# Nanobody replacements against an Erysipelothrix DUF4911 protein

The target, a DUF4911 domain-containing protein from an unclassified Erysipelothrix: MILVSSPLKRDFIVELIDGYEIDGFTFKHEKSEGMKLFFSTNKPEELDKAIRHVKDRIKGSDLGRTLFFQVVAA

The starting nanobody (VHH): QVQLQESGGGLEQPGGSLRLSCATSGVLSSLNLVGWYRQAPGKQRELVATFNSQGYTHYADFVEGRFTISRDNAKNTVYLQMNGLRPEDTAVYYCHAVKFDPSILELIEYWGQGTQVTVSS

Co-folded model of the target and the binder:
């Protein structure tokens, strides 16, 4: 599981990450709990790389670069 | 614990200006996100502007270039310059901050008590 914690724009983050595909990775939104967003990946054995892809996807967007968020293994 | 105290609210006419201040009790530059929200009577609290630790700002669409968020780290103070005020800007304005606590892996939110801005119709 990948945990994204964000005080703002959680619907935007879900839309950005859910169904996102990169380098053979895919991501699925599993649940939201307050400021916490939980995603799964098809490659759980490469979780560190999956986390980097999620970070890069958010930071690479115009809105996402203005946010503060954390991405960690859950 | 970080404490936030707003000031600078008041009564203004349409087209007027106000500058809101938010004094922080700690080191402002250690906060991961700072910003302003507002709440009109009977409405939900809504984002006005934010300033992240990398220096990027974000404004809600209704701001339409009229407000500017800024900070002075030496004074541990966040500002909201409000120009071109309209009656629909009437609300309580709240200072907001977020800090990540790595020891519990949680985002901690801080809120001020608010300052009233009233723009006559």
């Amino acid at each position: 599981m990948i945990l994204v914690s964000s005080p703002l724009k959680r619907d935007f983050i879900v839309e950005l990450i859910d169904g996102y595909e990169i380098d053979g990775f895919t991501f699925k939104h599993e649940k939201s709990e307050g400021m916490k967003l939980f995603f799964s990946t098809n490659k759980p054995e490469e979780l560190d790389k999956a986390i980097r892809h999620v970070k890069d996807r958010i930071k690479g967007s115009d809105l996402g670069r203005t946010l503060f968020f954390q991405v960690v293994a859950a | 614990q970080v404490q936030l105290q707003e000031s600078g609210g008041g009564l203004e006419q349409p087209g007027g200006s106000l500058r809101l201040s938010c004094a922080t009790s700690g080191v402002l530059s250690s906060l991961n996100l700072v910003g302003w929200y507002r709440q009109a009577p009977g409405k939900q609290r809504e984002l006005v502007a934010t300033f992240n630790s990398q220096g990027y700002t974000h404004y809600a669409d209704f701001v339409e270039g009229r407000f500017t968020i800024s900070r002075d780290n030496a004074k541990n103070t966040v500002y909201l310059q409000m120009n071109g005020l309209r009656p629909e800007d009437t609300a309580v304005y709240y200072c907001h901050a977020v800090k990540f606590d790595p020891s519990i892996l949680e985002l901690i939110e801080y809120w001020g008590q608010g300052t009233q801005v009233t723009v006559s119709s």

The site centred on target Phe68, with the Ser5 to Lys9 stretch, Met35, Lys36, Arg65 to Leu67 and Gln70 around it. The binder met Phe68 with CDR1 and CDR3, and Arg65 to Leu67 with CDR2. Numbering is sequential along each chain and follows no antibody scheme.

All structures and binding effects here are a prediction model's presumably sensible guesses, and none was measured. Each trial modified the best design so far, called the incumbent.

## Trial 1: Asn32 to Asp, Phe100 to Trp

The binder received aspartate in place of Asn32 (CDR1) and tryptophan in place of Phe100 (CDR3). Both old residues lay against target Phe68, and Phe100 also met Gln70.

By the model's reckoning, this variant was a far stronger binder than the start, and it became the incumbent. Both positions kept their partners, and binder Thr50 gained contact with target Leu8. The larger indole may have covered Phe68 and Gln70 better, but neither replacement could be credited alone.

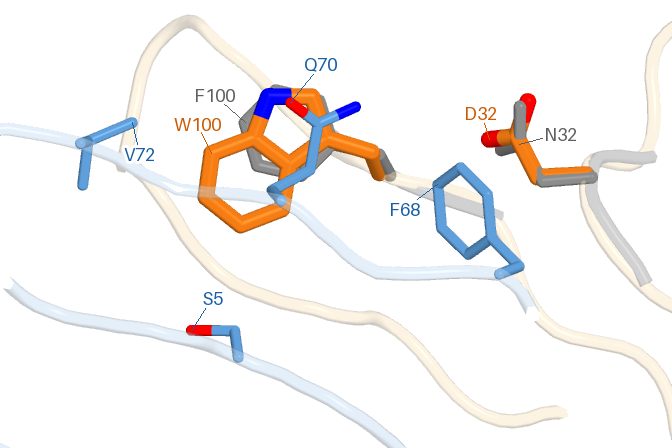
Asn32 to Asp and Phe100 to Trp near target Phe68 and Gln70, with old side chains gray, new ones orange and target residues blue. Here and below, any dashes link polar atoms that lie close in one sampled model; the description keeps to bonds found in a majority of the models.

## Trial 2: Gln54 to Glu

Glutamate went in place of Gln54, a CDR2 residue that only grazed target Arg65.

On a quick computed pass, Glu54 seemed to help binding, and it was carried forward. It lay at the fringe of target Lys59 and Arg65, while binder Thr50 eased off target Leu8. Attraction to those positive side chains was a plausible reason, since it needs no tight packing.

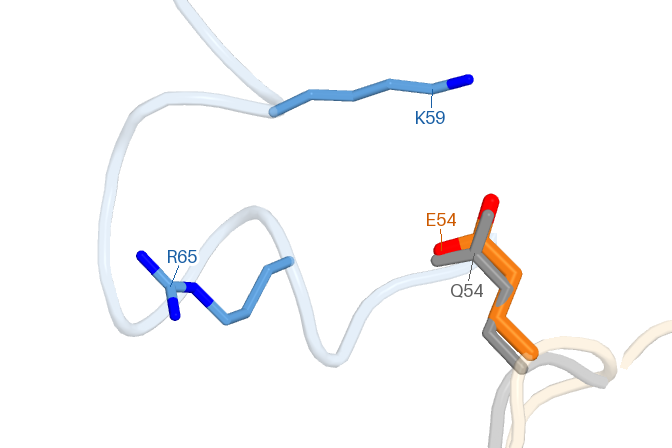
Gln54 to Glu, with target Lys59 and Arg65.

## Trial 3: Thr50 to Ile, Leu107 to Tyr

This trial put isoleucine in place of Thr50 (CDR2) and tyrosine in place of Leu107 (CDR3). The threonine had brushed target Leu8 and Thr66, and the leucine had nestled among target Ser5, Ser6, Pro7, Met35 and Phe68.

In predicted binding, the advantage went heavily to the incumbent. The variant could not be placed reliably, so crowding by the tyrosine was only a guess.

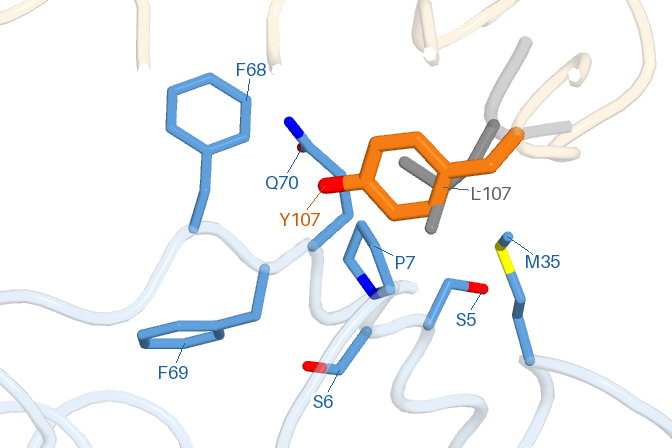
Leu107 to Tyr, with target Pro7, Met35 and Phe68.

## Trial 4: Tyr56 to Gln, Leu105 to Tyr

Glutamine went in place of Tyr56 (CDR2), which had rested on target Arg65 and Thr66, and tyrosine in place of Leu105 (CDR3), which had hardly reached target Lys36.

The modelled interaction lost strength against the incumbent. Gln56 only skimmed the old partners, and Tyr105 stayed peripheral. Lost aromatic packing at 56 seemed the likelier cause, though it was not isolated.

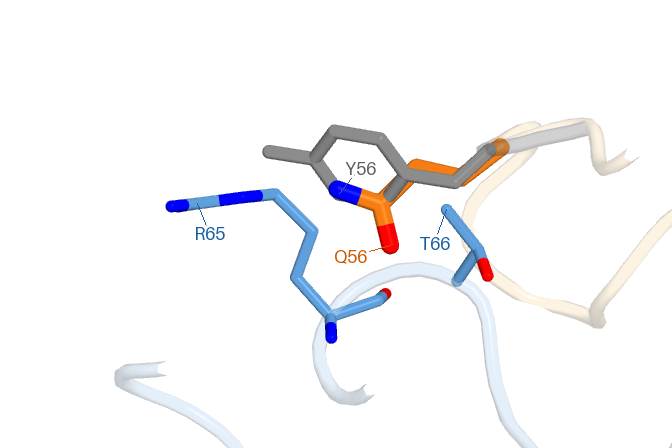
Tyr56 to Gln, with target Arg65 and Thr66.

## Trial 5: Leu33 to Met

CDR1 took methionine in place of Leu33, which had leaned on target Phe68.

The model judged this variant a weaker binder than the incumbent. Met33 reached target Leu8 and Leu67 as well as Phe68, so the contacts did not explain the loss. Holding a more flexible side chain still may have cost more than it gained.

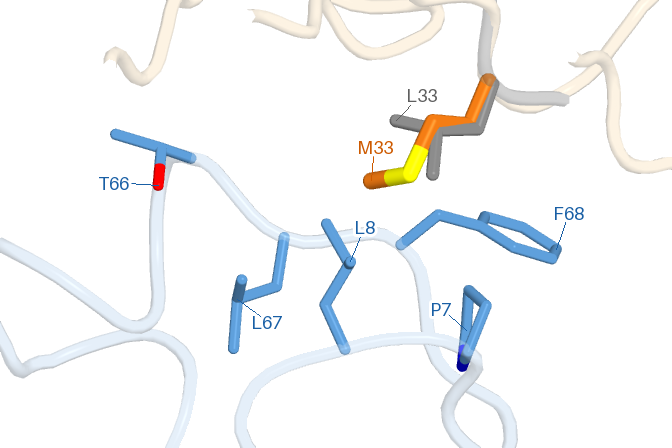
Leu33 to Met, with target Leu8, Leu67 and Phe68.

## Trial 6: Glu106 to Tyr

Tyrosine went in place of Glu106, the CDR3 residue that had formed a salt bridge with target Lys36.

At a glance, the prediction was that Tyr106 hurt binding badly. Its ring lay against the lysine, but the charge pair was gone, and packing apparently could not make up for it.

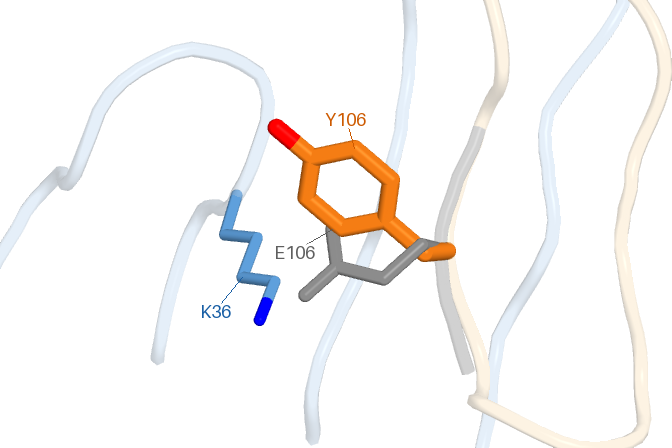
Glu106 to Tyr, with target Lys36.

## Trial 7: Asp32 to Asn, Trp100 to Phe

Asparagine in place of Asp32 and phenylalanine in place of Trp100 restored two starting residues while retaining Glu54. Both outgoing residues had touched target Phe68, and the tryptophan also Gln70.

Set against this variant, the incumbent had a large advantage in computed binding. The contact partners stayed the same and offered no explanation. The result supported Asp32 and Trp100 as a pair, again without separating them.

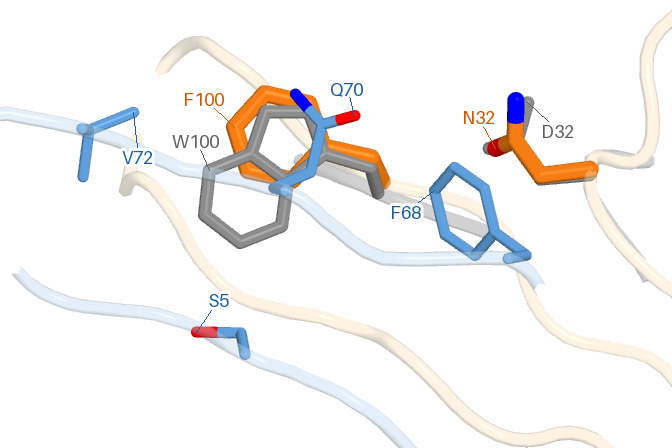
Asp32 to Asn and Trp100 to Phe, with target Phe68 and Gln70.

## Trial 8: Thr50 to Met, Asn52 to Tyr

CDR2 received methionine in place of Thr50 and tyrosine in place of Asn52. The threonine had grazed target Leu8 and Thr66. The asparagine had hydrogen-bonded to the target backbone at Arg65, Thr66 and Leu67, and rested against Thr66.

The predicted interaction lost much of the incumbent's strength. Met50 met target Leu8, and Tyr52 met Leu8, Thr66 and Leu67, but the hydrogen bonds vanished. Other contacts shifted too, with binder Leu47, Tyr56 and His58 losing target Leu8, Arg65 and Lys9, respectively. Added bulk was probably a poor trade for an amide matched to the backbone.

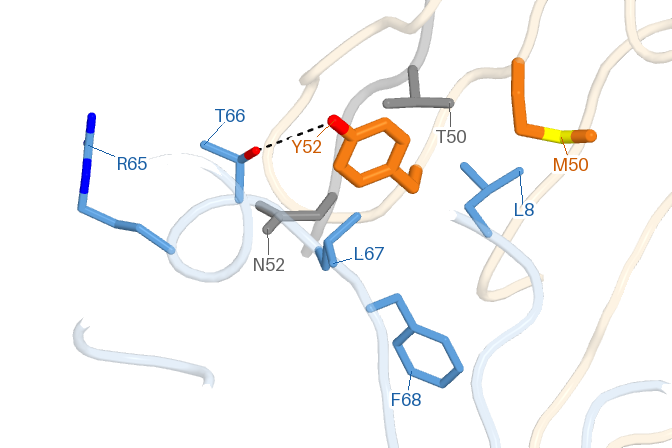
Thr50 to Met and Asn52 to Tyr, with target Leu8 and Arg65 to Phe68.

## Trial 9: Asp32 to Arg, Leu107 to Phe

Arginine went in place of Asp32, beside target Phe68, and phenylalanine in place of Leu107, in the niche lined by target Pro7, Met35 and Phe68.

By the model's estimate, this was a far weaker binder than the incumbent. No dependable binding arrangement emerged. The charge reversal, the larger ring or both could have been responsible.

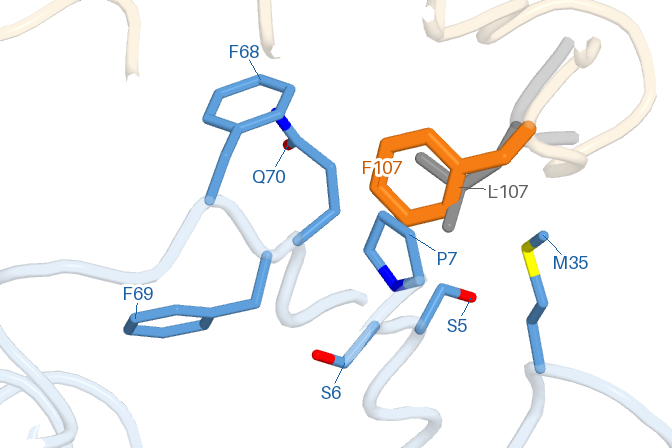
Leu107 to Phe, with target Pro7, Met35 and Phe68.

## Trial 10: Val98 to Glu, Trp100 to Phe

CDR3 took glutamate in place of Val98, which had sat against target Pro7 and Phe68, and phenylalanine in place of Trp100, which had covered target Phe68 and Gln70.

On a quick reading of the prediction, the pair seemed to hurt binding severely. The variant's position on the target was uncertain. A charge on that nonpolar patch was a likely problem, though the smaller ring may have contributed.

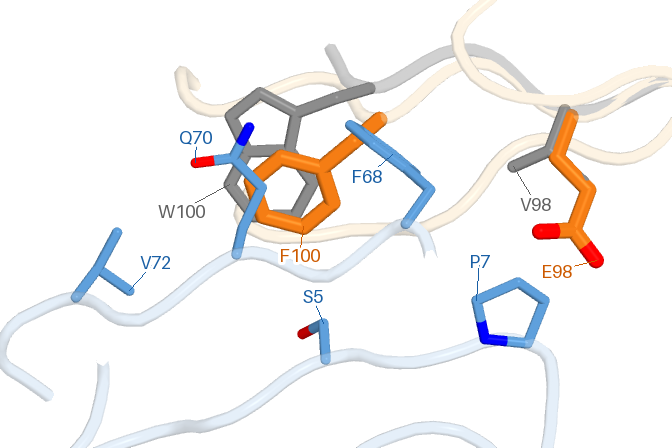
Val98 to Glu and Trp100 to Phe, overlaid on the earlier design's pose, with target Pro7, Phe68 and Gln70.

## Trial 11: Asp32 to Met

The only replacement was methionine in place of Asp32, a neighbour of target Phe68.

Between Met32 and the incumbent, modelled binding favored the incumbent by a wide margin. Methionine still touched Phe68, while binder Leu107 lost target Pro7. Position 32 therefore mattered in itself, perhaps through aspartate's charge or its influence on loop shape.

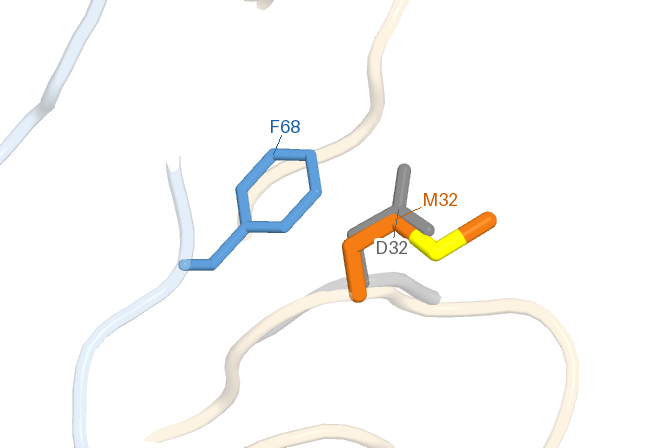
Asp32 to Met, with target Phe68.

## Trial 12: Leu105 to Ala, Leu107 to Tyr

Alanine went in place of Leu105, at the edge of target Lys36, and tyrosine in place of Leu107, among target Ser5 to Pro7, Met35 and Phe68.

The computed interaction weakened sharply against the incumbent. Ala105 remained marginal, while Tyr107 traded target Ser6 for Gln70. Among other shifts, binder Leu33 left target Phe68, and binder Asn52 lost its hydrogen bond to target Arg65. The ring may have levered the binder out of position.

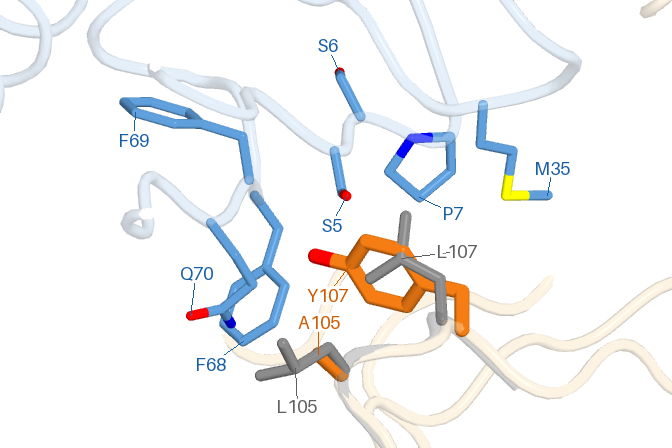
Leu105 to Ala and Leu107 to Tyr, with target Met35, Phe68 and Gln70.

## Trial 13: Leu33 to Gln, Leu107 to Phe

This trial put glutamine in place of Leu33 and phenylalanine in place of Leu107. Both leucines had touched target Phe68, the latter also Ser5 to Pro7 and Met35.

The model reckoned the variant a much weaker binder than the incumbent and found no convincing placement for it. Added polarity beside Phe68 or excess bulk at 107 could each have done the damage.

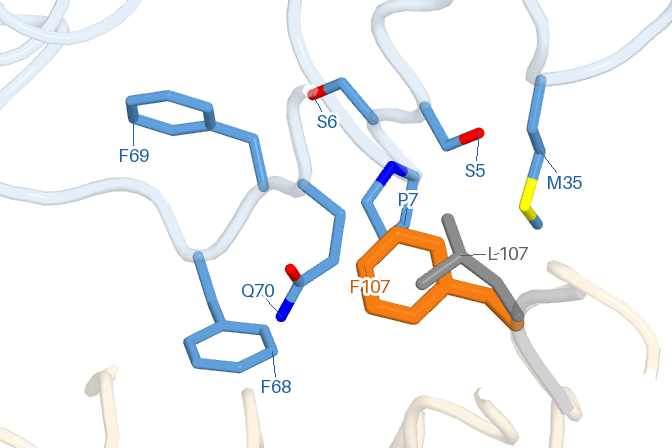
Leu107 to Phe, with target Ser5 to Pro7, Met35 and Phe68.

## Trial 14: Val98 to Asn

Asparagine went in place of Val98, which had faced target Pro7 and Phe68.

In brief, Asn98 seemed to hurt predicted binding greatly. There was no trustworthy pose to inspect, but the similar size of the two residues suggested polarity as the cause. An amide gives up water at such a patch and gets little back.

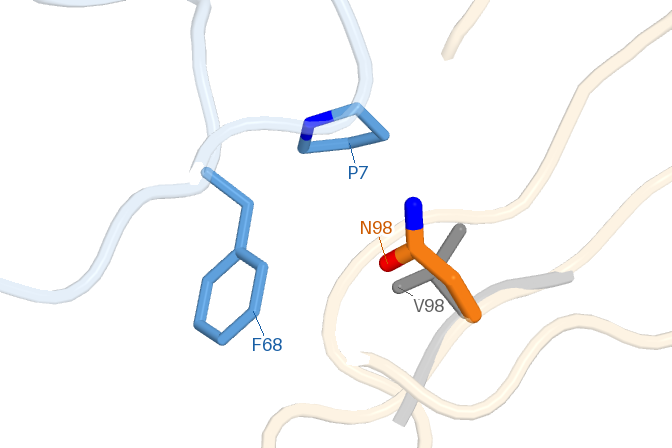
Val98 to Asn, overlaid on the earlier design's pose, with target Pro7 and Phe68.

## Trial 15: Leu107 to Ala

Alanine in place of Leu107 shortened the side chain that had met target Ser5 to Pro7, Met35 and Phe68.

For expected binding, the advantage lay overwhelmingly with the incumbent. Ala107 scarcely reached Ser5, Met35 and Phe68. Binder Trp100 picked up target Ser5, and framework Leu47 lost target Leu8. The niche was probably left underfilled.

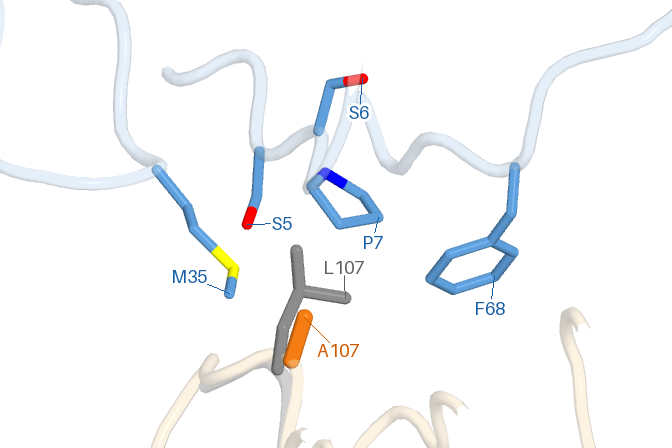
Leu107 to Ala, with target Ser5, Met35 and Phe68.

## Trial 16: Val98 to Lys, Trp100 to Asn

Lysine went in place of Val98 and asparagine in place of Trp100. Together the old residues had covered target Pro7, Phe68 and Gln70.

The modelled interaction fell far below the incumbent's strength, and no reliable complex emerged. Presumably these polar side chains were a poor match for the proline and phenylalanine rings.

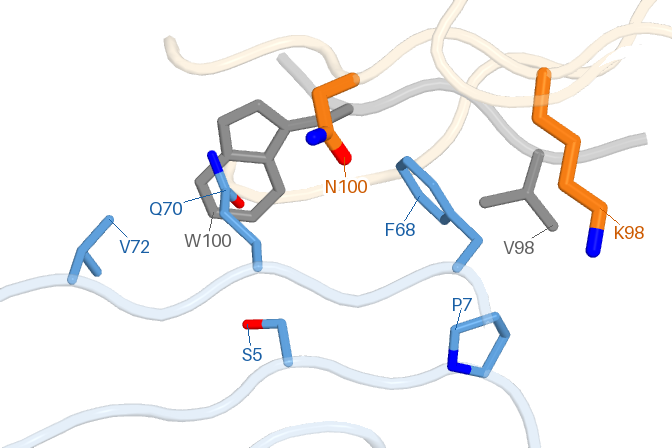
Val98 to Lys and Trp100 to Asn, with target Pro7, Phe68 and Gln70.

## Trial 17: His58 to Leu, Leu107 to Ile

The binder received leucine in place of His58 (CDR2) and isoleucine in place of Leu107. His58 had touched target Lys9, Leu63 and Thr66, and Leu107 target Ser5 to Pro7, Met35 and Phe68.

By the model's reckoning, this was a stronger binder than the incumbent, and both replacements were kept. Leu58 retained only Lys9, Ile107 kept all but Pro7, and binder Thr50 regained target Leu8. Isoleucine may have preserved a suitable nonpolar volume, but the contacts did not explain the gain or show which replacement supplied it.

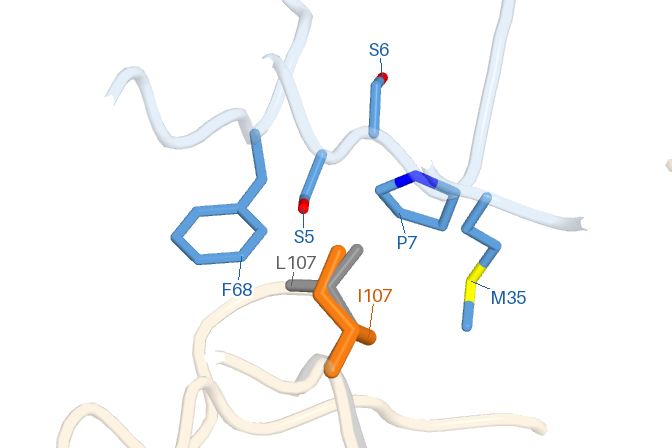
Leu107 to Ile, with target Ser5, Ser6, Met35 and Phe68.

## The resulting design

The best design came from trial 17 and carried Asp32, Glu54, Leu58, Trp100 and Ile107. It was predicted to bind far better than the start, with a confidently modelled interface.

Its sequence: QVQLQESGGGLEQPGGSLRLSCATSGVLSSLDLVGWYRQAPGKQRELVATFNSEGYTLYADFVEGRFTISRDNAKNTVYLQMNGLRPEDTAVYYCHAVKWDPSILEIIEYWGQGTQVTVSS

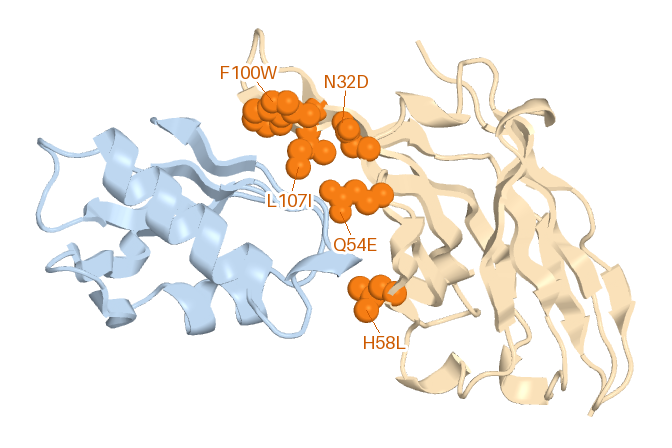
The final complex, with the target pale blue, the binder pale orange and the side chains changed from the start as orange spheres.

## What this target wanted

The predictions favored well-fitted nonpolar side chains around target Phe68: Leu33, Val98, Trp100 and isoleucine or leucine at 107. Alanine at 107 appeared too small, and every variant with an aromatic there fared far worse, though each carried another replacement. Polar or charged residues at 98 and methionine at 32 or 33 were also choices to avoid.

Around that core, the predictions favored Asp32 together with Trp100, Glu106 paired with target Lys36, and Glu54 near target Lys59 and Arg65. Evidence from paired replacements also supported keeping Asn52 for its hydrogen bonds to the target backbone and Tyr56 against target Arg65 and Thr66, and adopting Leu58 alongside Ile107. Touching more of the target was no guarantee of better predicted binding, particularly when a salt bridge or hydrogen bond was given up along the way.